# Design review: a 74-residue minibinder against 8-oxo-dGTP diphosphatase

The target is 8-oxo-dGTP diphosphatase from Lachnospiraceae, shown here as a sequence that may be one domain of the whole protein. Enzymes of this kind break down oxidized nucleotides before they can be built into DNA. Every structure and every binding outcome below is a computed prediction, drawn from modelled interfaces and not from measurement.

Target sequence: MEMVEVINKERVPVGRIVERDTQLNNGEYHLIVHAWIKDYKSNYLISRRAENKSFGGMWECTGGGVIFGETSIEAAVRETKEEVGLLLKPENGRFLTSYFFEDIHAICDVWLFHQEVELNNLVLQENETSSVKLVSLDVLIDMYNNGEFLSFYDFAKLLRLTDF

Starting design: MKVNLEKLSLEELIEYFKENTPKEKKFFVKKDKDGNDLYHIIIDEGKDGTMLLIAGSKEKARKRFLEYIEKVLS

Predicted structure:
């Protein structure tokens, strides 16, 4: 039973700590994280949602909810380890930005990790992640345009700002 | 003679794939933390990237690979 902290638009706790998936009031949010993972060949690690999940079969960046007691970078490390078995080093992480996803009452922190990724060593979480892929940004843009990659913000613009 | 892919073992599917597509691939087995075999299938799709298609039980790996083969050949 995962607990999440309810925050307002200014990211200030409102004094409620609730079970994950509790319906929130207008003006209330929970924190989620996206972890972009770039290897030393400028390829990005993306993961495919298991068929039995909402949006099953779609590709996405790694992410998930921030649970009570952890920071968003700690959640990025935890979620990546759980989903694909990759140990992200916090010192390789760079905070990029946050987005409001009003429809799901979420503030999403977006992190970029730049580190080695070896597909041979990954362990996928059964029933959550069906496969993973290392792709260039150009291929990722093509996947998005073809309806294969799930994104709710202009990831291409965001990621290109970090190249130099 | 028609090949009924649904009836093929994982090893037979691997051989079928080799004979019917030019894609590079790796197949190997590792142990998970509990000592169970985890079958890995990595597909090099060239300019489209490199994919870890599955890392799972033999049964799941066979099912996922069959699904992939059917999609690629359609």
């Amino acid at each position: 039973m995962e607990m999440v902290e309810v925050i307002n638009k200014e990211r200030v706790p409102v004094g409620r700590i609730v079970e994950r998936d509790t319906q929130l009031n207008n003006g209330e949010y929970h924190l989620i994280v996206h972890a972009w993972i770039k290897d030393y060949k400028s390829n990005y690690l993306i993961s495919r949602r298991a068929e039995n999940k909402s949006f099953g079969g779609m590709w996405e960046c790694t992410g998930g909810g921030v649970i009570f007691g952890e920071t968003s970078i700690e959640a990025a490390v935890r979620e990546t380890k759980e989903e694909v078995g990759l140990l992200l080093k916090p010192e390789n992480g760079r905070f990029l930005t946050s987005y409001f996803f009003e429809d799901i009452h979420a503030i999403c922190d977006v992190w970029l990790f730049h580190q080695e990724v070896e597909l041979n060593n990954l362990v996928l979480q059964e029933n959550e992640t069906s496969s993973v892929k290392l792709v260039s940004l150009d291929v990722l843009i093509d996947m998005y345009n073809n309806g294969e990659f799930l994104s709710f913000y202009d990831f291409a613009k965001l990621l290109r700002l970090t190249d130099f | 003679m028609k090949v009924n892919l649904e009836k093929l073992s994982l090893e037979e599917l691997i051989e079928y794939f080799k004979e019917n597509t030019p894609k590079e691939k790796k197949f190997f087995v590792k142990k998970d933390k509990d000592g169970n075999d985890l079958y890995h299938i990595i597909i090099d799709e060239g300019k489209d990237g490199t994919m870890l298609l599955i890392a799972g039980s033999k049964e799941k790996a066979r099912k996922r690979f069959l699904e992939y083969i059917e999609k690629v050949l359609s």

## The starting design and how it sits

The binder's strand 3 ran beside the target strand that spans Ser130 to Val135. Its Leu52 packed on the target's Leu119 and Val132 and paired backbone to backbone with Val132, while Met51 lay against Trp59 and Lys133. In the loop before that strand, Thr50 paired with the backbone of Leu134 and packed on Leu119, and Glu45 formed a salt bridge with Lys133.

Around this core, the binder's Ile42 covered the target's Leu119 and Asn120, and Lys30 hydrogen-bonded to the backbone of Asn120. On helix 2, Lys60 formed a salt bridge with the target's Glu126, but Glu67 sat close to Glu51, a like charge.

## Strand 3 and strand 1

Trial 1 was Met51 to Arg, in strand 3. The predicted binding verdict was unfavorable, by a wide margin. Met51 had packed on the target's Trp59 and Lys133. The model placed Arg51 too uncertainly for its contacts to be read, though a positive charge near Lys133 is a plausible source of trouble. The starting design remained the incumbent.

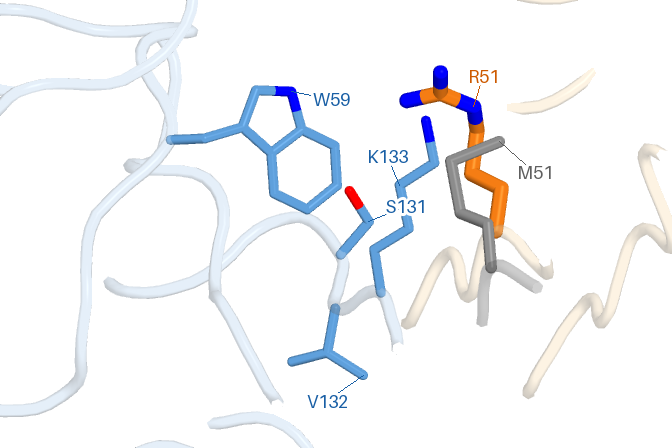
Close-up of Met51 to Arg, the variant laid onto the earlier design's pose, with the old side chain gray, the new one orange and the target's Trp59, Ser131, Val132 and Lys133 blue. These views use one predicted model apiece and draw its polar contacts as dashes; the description keeps to bonds found in a majority of the models.

Trial 2 was Lys25 to Leu, in strand 1. Following this substitution, the binder was predicted to bind the target more tightly. Neither side chain held a steady contact with the target. Elsewhere, the binder's Ile54 now packed on Ser130, and the backbone of Gly56 hydrogen-bonded to Glu126. Nothing in the contacts ties those gains to position 25, so the cause stays open. Leu25 was carried forward.

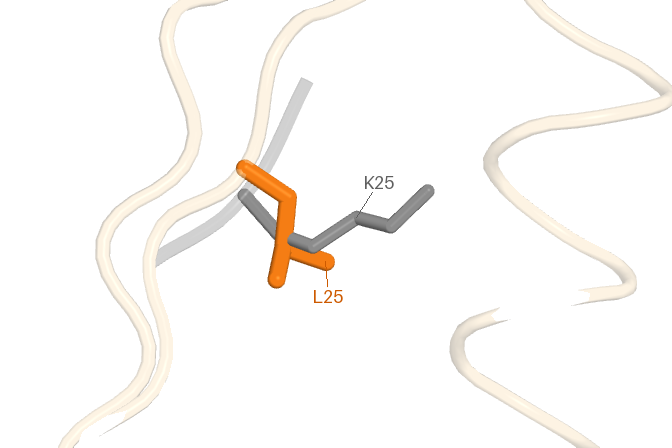
Close-up of Lys25 to Leu, with no target residue close enough to be drawn.

## Helix 2 and the loop before strand 3

Trial 3 was Arg64 to Asn, on helix 2. Through it the binder's predicted affinity for the target rose. Arg64 had made a salt bridge with the target's Glu126 and packed on Ser130; Asn64 only grazed Ser130. The binder also shifted its pose. Phe28 came to pack on Asn120, His40 hydrogen-bonded to the backbone of Leu122, and Asp48 packed on Val139, while Thr50 lost its contacts with Leu119 and Leu134 and Met51 left Trp59. The new contacts may have outweighed the lost salt bridge. Asn64 joined the incumbent.

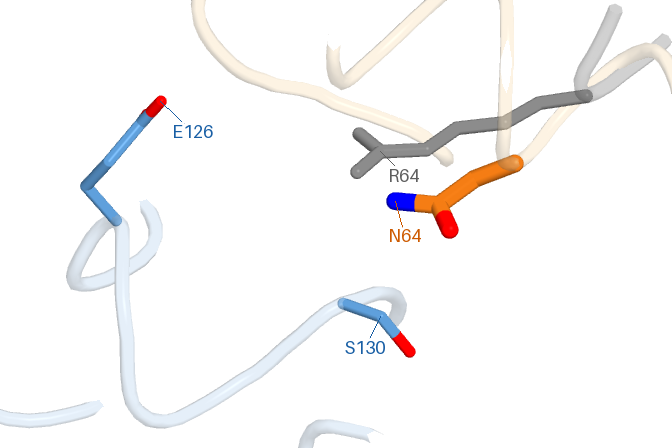
Close-up of Arg64 to Asn, with the target's Glu126 and Ser130.

Trial 4 paired Asp48 to Glu, in the loop, with Glu67 to Arg, on helix 2. With the incumbent as baseline, the pair lowered predicted affinity for the target by a large margin. Asp48 had packed on Val139, which Glu48 touched only lightly. Glu67 had bridged the target's Arg48 while sitting near Glu51; Arg67 reversed this, bridging Glu51 and crowding Arg48. The pose shifted too, restoring Thr50's contacts with Leu119 and Leu134 but losing His40's bond to Leu122. The two effects cannot be separated. The incumbent stood.

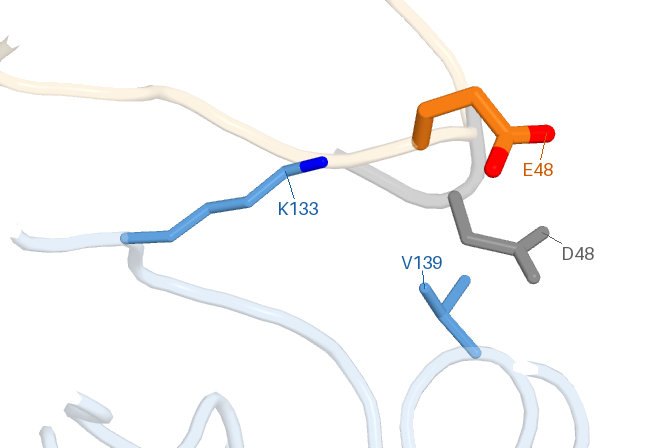
Close-up of Asp48 to Glu, the old binder laid onto the new pose, with the target's Lys133 and Val139.

## Strand 2, the loop, strand 3 and helix 2 together

Trial 5 combined Ile43 to Val, Thr50 to Ser, Ala55 to Asn and Ile69 to Val. The binder was expected to bind the target more strongly. Positions 43 and 69 had no steady target contact before or after, and position 50 touched the target lightly in both forms. Ala55 had packed on Leu124; the side chain of Asn55 hydrogen-bonded to the backbone of Leu122 and Leu124. Asn64 also gained a bond to the backbone of Ser130. The new polar contacts probably helped, but no single substitution can be credited. All four were carried forward.

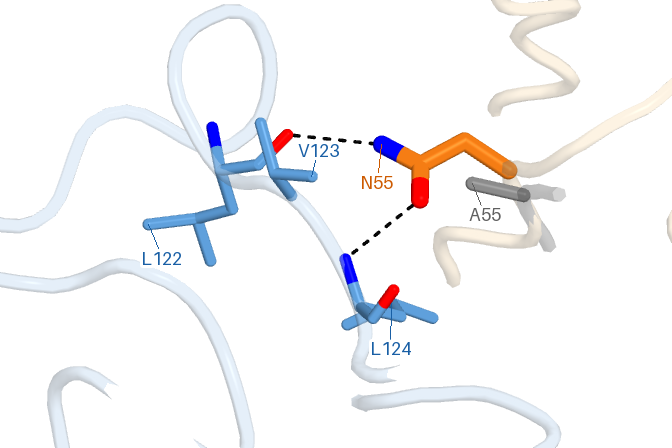
Close-up of Ala55 to Asn, with the target's Leu122, Val123 and Leu124.

Trial 6 combined Leu38 to Phe, Glu45 to Thr, Asp48 to Thr and Glu67 to Arg. The predicted verdict was strongly unfavorable. Phe38 still packed on the target's Val123, as Leu38 had. Thr45 lost the salt bridge with Lys133, Thr48 gave up the packing on Val139, and Arg67 lost the salt bridge with the target's Arg48. Losing two charge pairings is a likely contributor, though the shares are unknown. The incumbent stood.

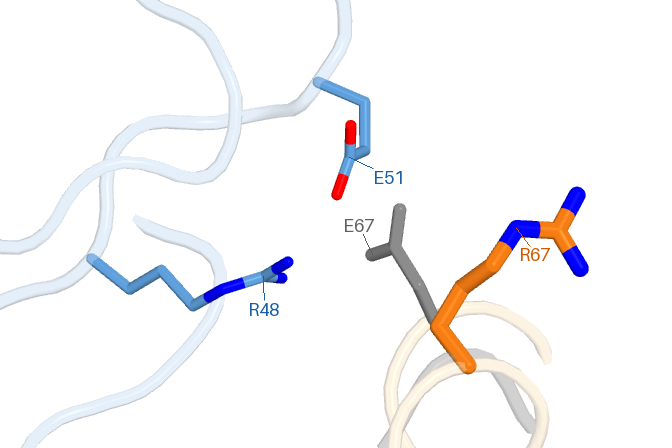
Close-up of Glu67 to Arg, with the target's Arg48 and Glu51.

Trial 7 was Ser50 to Gln, in the loop. Following it, the binder was predicted to bind the target less tightly. Ser50 had only grazed Leu134, Val135 and Val139, whereas the longer Gln50 packed on both valines. The binder's Ile54 lost its packing on Ser131. The added local contact does not explain the decline; perhaps the larger polar side chain suits these valines poorly. Ser50 was kept.

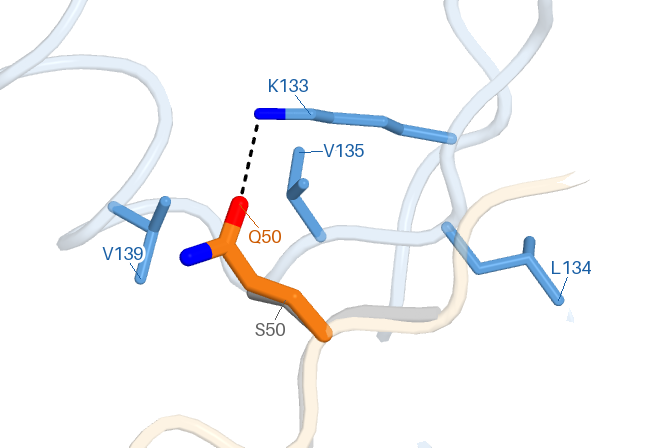
Close-up of Ser50 to Gln, with the target's Lys133, Leu134, Val135 and Val139.

Trial 8 combined Lys30 to Tyr, Lys60 to Tyr, Asn64 to Asp and Glu67 to Asp. Modified this way, the binder saw its predicted affinity fall sharply. Tyr30 kept the hydrogen bond to the backbone of Asn120. Tyr60 packed on Glu126 and Asn127 but lost Lys60's hydrogen bond to Asn127. Asp64 lost the bond to the backbone of Ser130, and the shorter Asp67 lost the salt bridge with the target's Arg48. These polar losses may explain the result jointly. None of the four was carried forward.

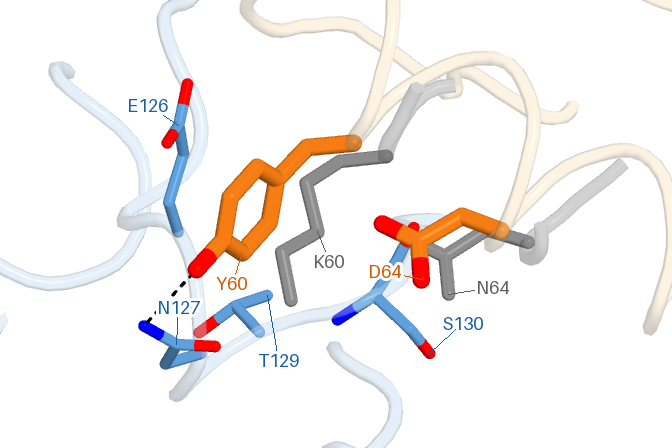
Close-up of Lys60 to Tyr and Asn64 to Asp, with the target's Glu126, Asn127, Thr129 and Ser130.

## Strands 1 and 2 beside Asn120

Trial 9 was Ile42 to Ala, in strand 2. Against the incumbent, it lowered predicted affinity for the target. Ile42 had packed on Asn120, and the smaller Ala42 reached nothing steadily. His40 gained packing and a hydrogen bond at Asn120, and Lys47 packed on Val139, yet these did not make up the difference. Lost side-chain bulk is the likely reason. Ile42 stayed.

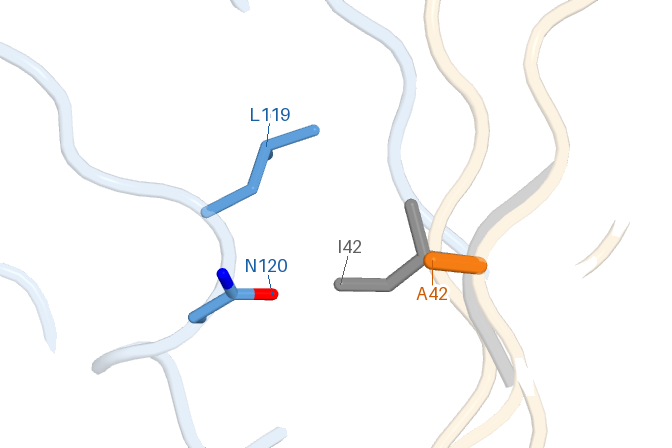
Close-up of Ile42 to Ala, with the target's Leu119 and Asn120.

Trial 10 paired Phe28 to Gln, in strand 1, with His40 to Asn, in strand 2. The binder was modelled as binding the target more strongly. Phe28 had packed on Asn120, which Gln28 touched only lightly. His40 had brushed Asn120 and Leu122, and Asn40 formed a hydrogen bond to Asn120. Polar side chains plausibly suit this polar target residue, but the pair was tried only together. Both entered the incumbent.

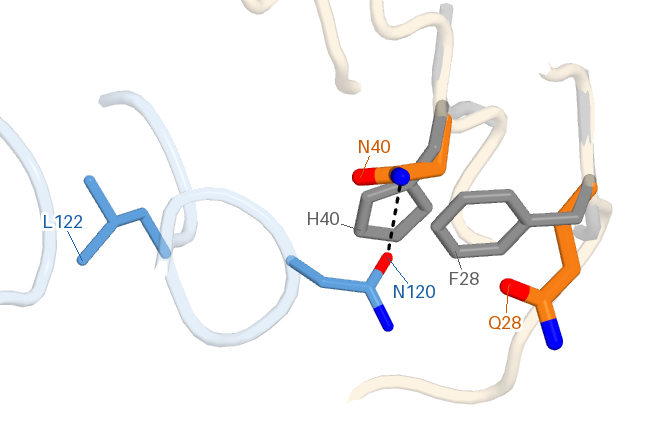
Close-up of His40 to Asn and Phe28 to Gln, with the target's Asn120 and Leu122.

## Strand 3 against Trp59, Lys133 and the leucines

Trial 11 was Leu52 to Phe. The predicted verdict was unfavorable. Leu52 had packed on Trp59 and Lys133; Phe52 kept both and added Ser131, while Ile54 lost its own contact with Ser131. The larger ring may have displaced that neighbor. Leu52 was retained.

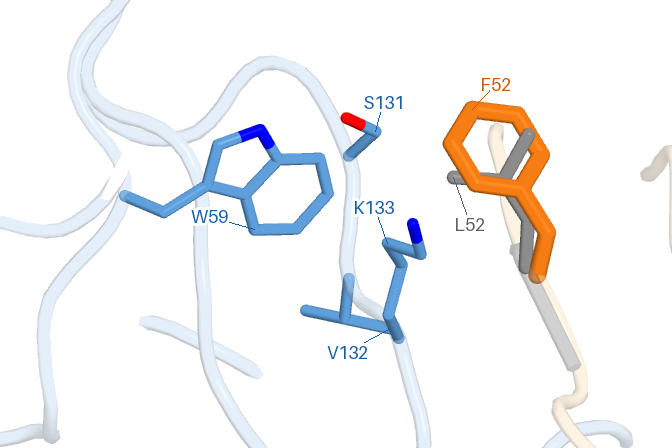
Close-up of Leu52 to Phe, with the target's Trp59, Ser131, Val132 and Lys133.

Trial 12 was Leu53 to Ile. With it, the binder was predicted to bind the target less tightly. Leu53 had packed on Leu119, Leu122, Leu124 and Val132. Ile53 kept Leu119, Val132 and the backbone pairing with Val132, but lost Leu122 and Leu124. Asn40 also lost its bond to Asn120. Ile is as greasy as Leu but differently branched, so shape is the likelier issue. Leu53 stayed.

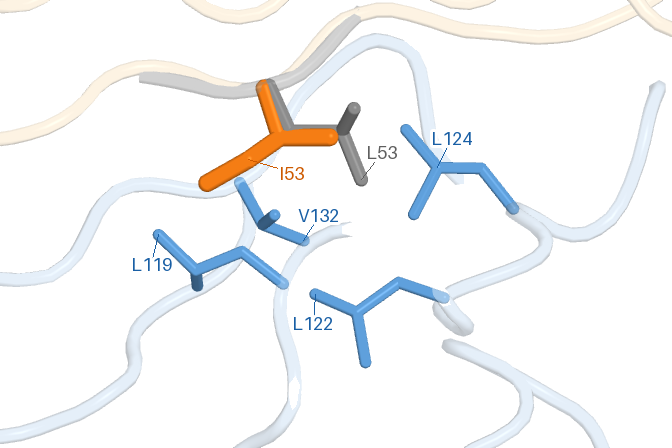
Close-up of Leu53 to Ile, with the target's Leu119, Leu122, Leu124 and Val132.

Trial 13 was Leu52 to Asn. Its effect was a fall in predicted affinity. Asn52 gained a hydrogen bond to Ser131 and still packed on Lys133, but it no longer covered Trp59, and Glu45 lost its salt bridge with Lys133. A small polar side chain is probably a poor partner for the aromatic Trp59. The incumbent stood.

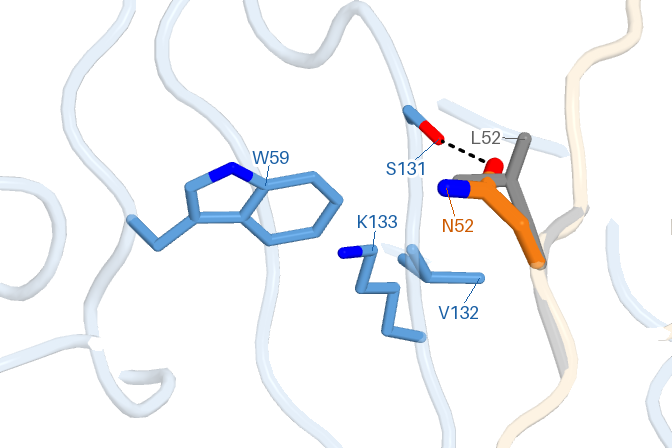
Close-up of Leu52 to Asn, with the target's Trp59, Ser131, Val132 and Lys133.

Trial 14 was Leu52 to Trp. Relative to the incumbent, it greatly lowered predicted affinity for the target. Trp52 packed on Trp59, Ser131 and Lys133, one more residue than Leu52 had, but the salt bridge between Glu45 and Lys133 was gone. The side chain's size is the likely problem. Leu52 was kept again.

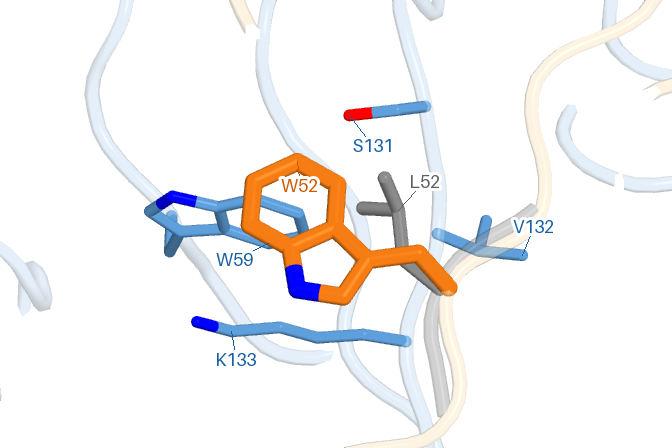
Close-up of Leu52 to Trp, with the target's Trp59, Ser131, Val132 and Lys133.

## Strand 2, position 55 and the loop

Trial 15 paired Leu38 to Pro, in strand 2, with Asn55 to Gln, in strand 3. The binder was expected to bind the target far more weakly. Pro38 lost the packing on Val123. Gln55 kept the hydrogen bonds to the backbone of Leu122 and Leu124 and added packing on Leu124. Lys30 and Asn40 lost their bonds to Asn120, and Glu45 its salt bridge. Since Gln55 held its contacts, Pro38 is the likelier culprit, though this was not isolated. Neither was carried forward.

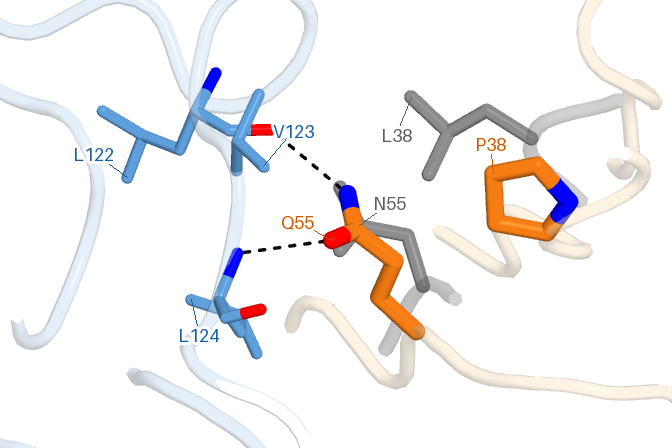
Close-up of Asn55 to Gln and Leu38 to Pro, with the target's Leu122, Val123 and Leu124.

Trial 16 was Glu45 to Lys, in the loop. The predicted verdict was unfavorable. Glu45 had formed a salt bridge with the target's Lys133; Lys45 set two positive charges near each other. Ile54 also lost its packing on Ser131. Charge repulsion is the natural inference. Glu45 stayed.

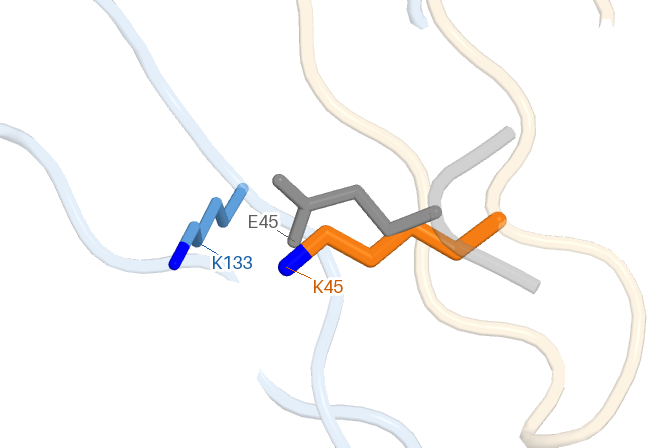
Close-up of Glu45 to Lys, with the target's Lys133.

Trial 17 was Asn55 to Phe, in strand 3. Following it, the binder was predicted to bind the target much less tightly. Phe55 packed broadly, from Leu124 to Glu126 and from Thr129 to Ser131, but lost Asn55's hydrogen bonds to the backbone of Leu122 and Leu124. Contacts made by Leu38, Asn40 and Ile54 disappeared as well. Bulk apparently could not replace the polar bonds. Asn55 was kept.

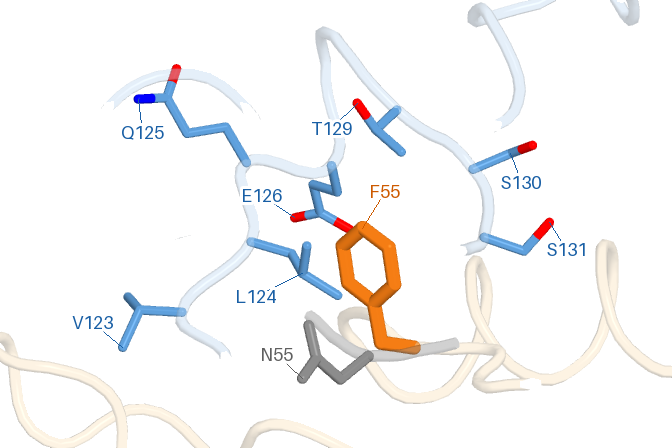
Close-up of Asn55 to Phe, with the target's Val123, Leu124, Gln125, Glu126, Thr129, Ser130 and Ser131.

## The best design

The overall best was the incumbent set in trial 10, predicted to bind far more strongly than the starting design. It carries Leu25, Gln28, Asn40, Val43, Ser50, Asn55, Asn64 and Val69.

Final design: MKVNLEKLSLEELIEYFKENTPKELKFQVKKDKDGNDLYNIIVDEGKDGSMLLINGSKEKARKNFLEYVEKVLS

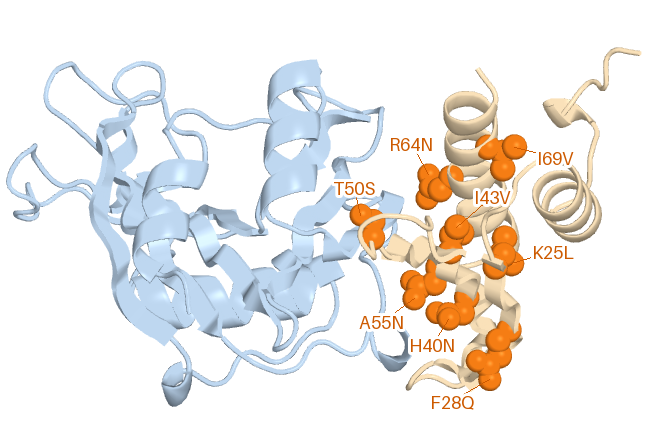
The whole final complex, with the target pale blue, the binder pale orange and the side chains that differ from the start shown as orange spheres.

## What this target wants from a binder

The predictions favor a greasy center of moderate size. Leu52 against Trp59 and Lys133 outranked Phe, Trp and Asn, each tried alone, and Leu53 outranked Ile over the target's leucines. Ile42 was preferred to Ala beside Asn120. Met51 was strongly preferred to Arg, although that variant's pose was unclear.

Around the center, the predictions favor polar side chains that fit. Asn55 bonds to the backbone of Leu122 and Leu124, and Phe there was heavily penalized. Asn64 was better than Arg when tested alone. Gln28 and Asn40 were favored near Asn120, but only as a pair.

Charge should complement the target. Glu45 faces Lys133, and Lys in its place did worse. Glu67 faces Arg48, and both Arg and Asp appeared there only in losing combinations, so its importance is likely but not isolated. The same caution covers Leu38, Asp48, Lys30 and Lys60.

Things to avoid are bulky aromatics at positions 52 and 55, a positive charge at 45, and a longer side chain than Ser at 50, where Gln did worse. More contact did not reliably mean a better prediction: Gln50, Phe52, Trp52 and Phe55 all touched more of the target and lost. Leu25 helped without any contact to explain it.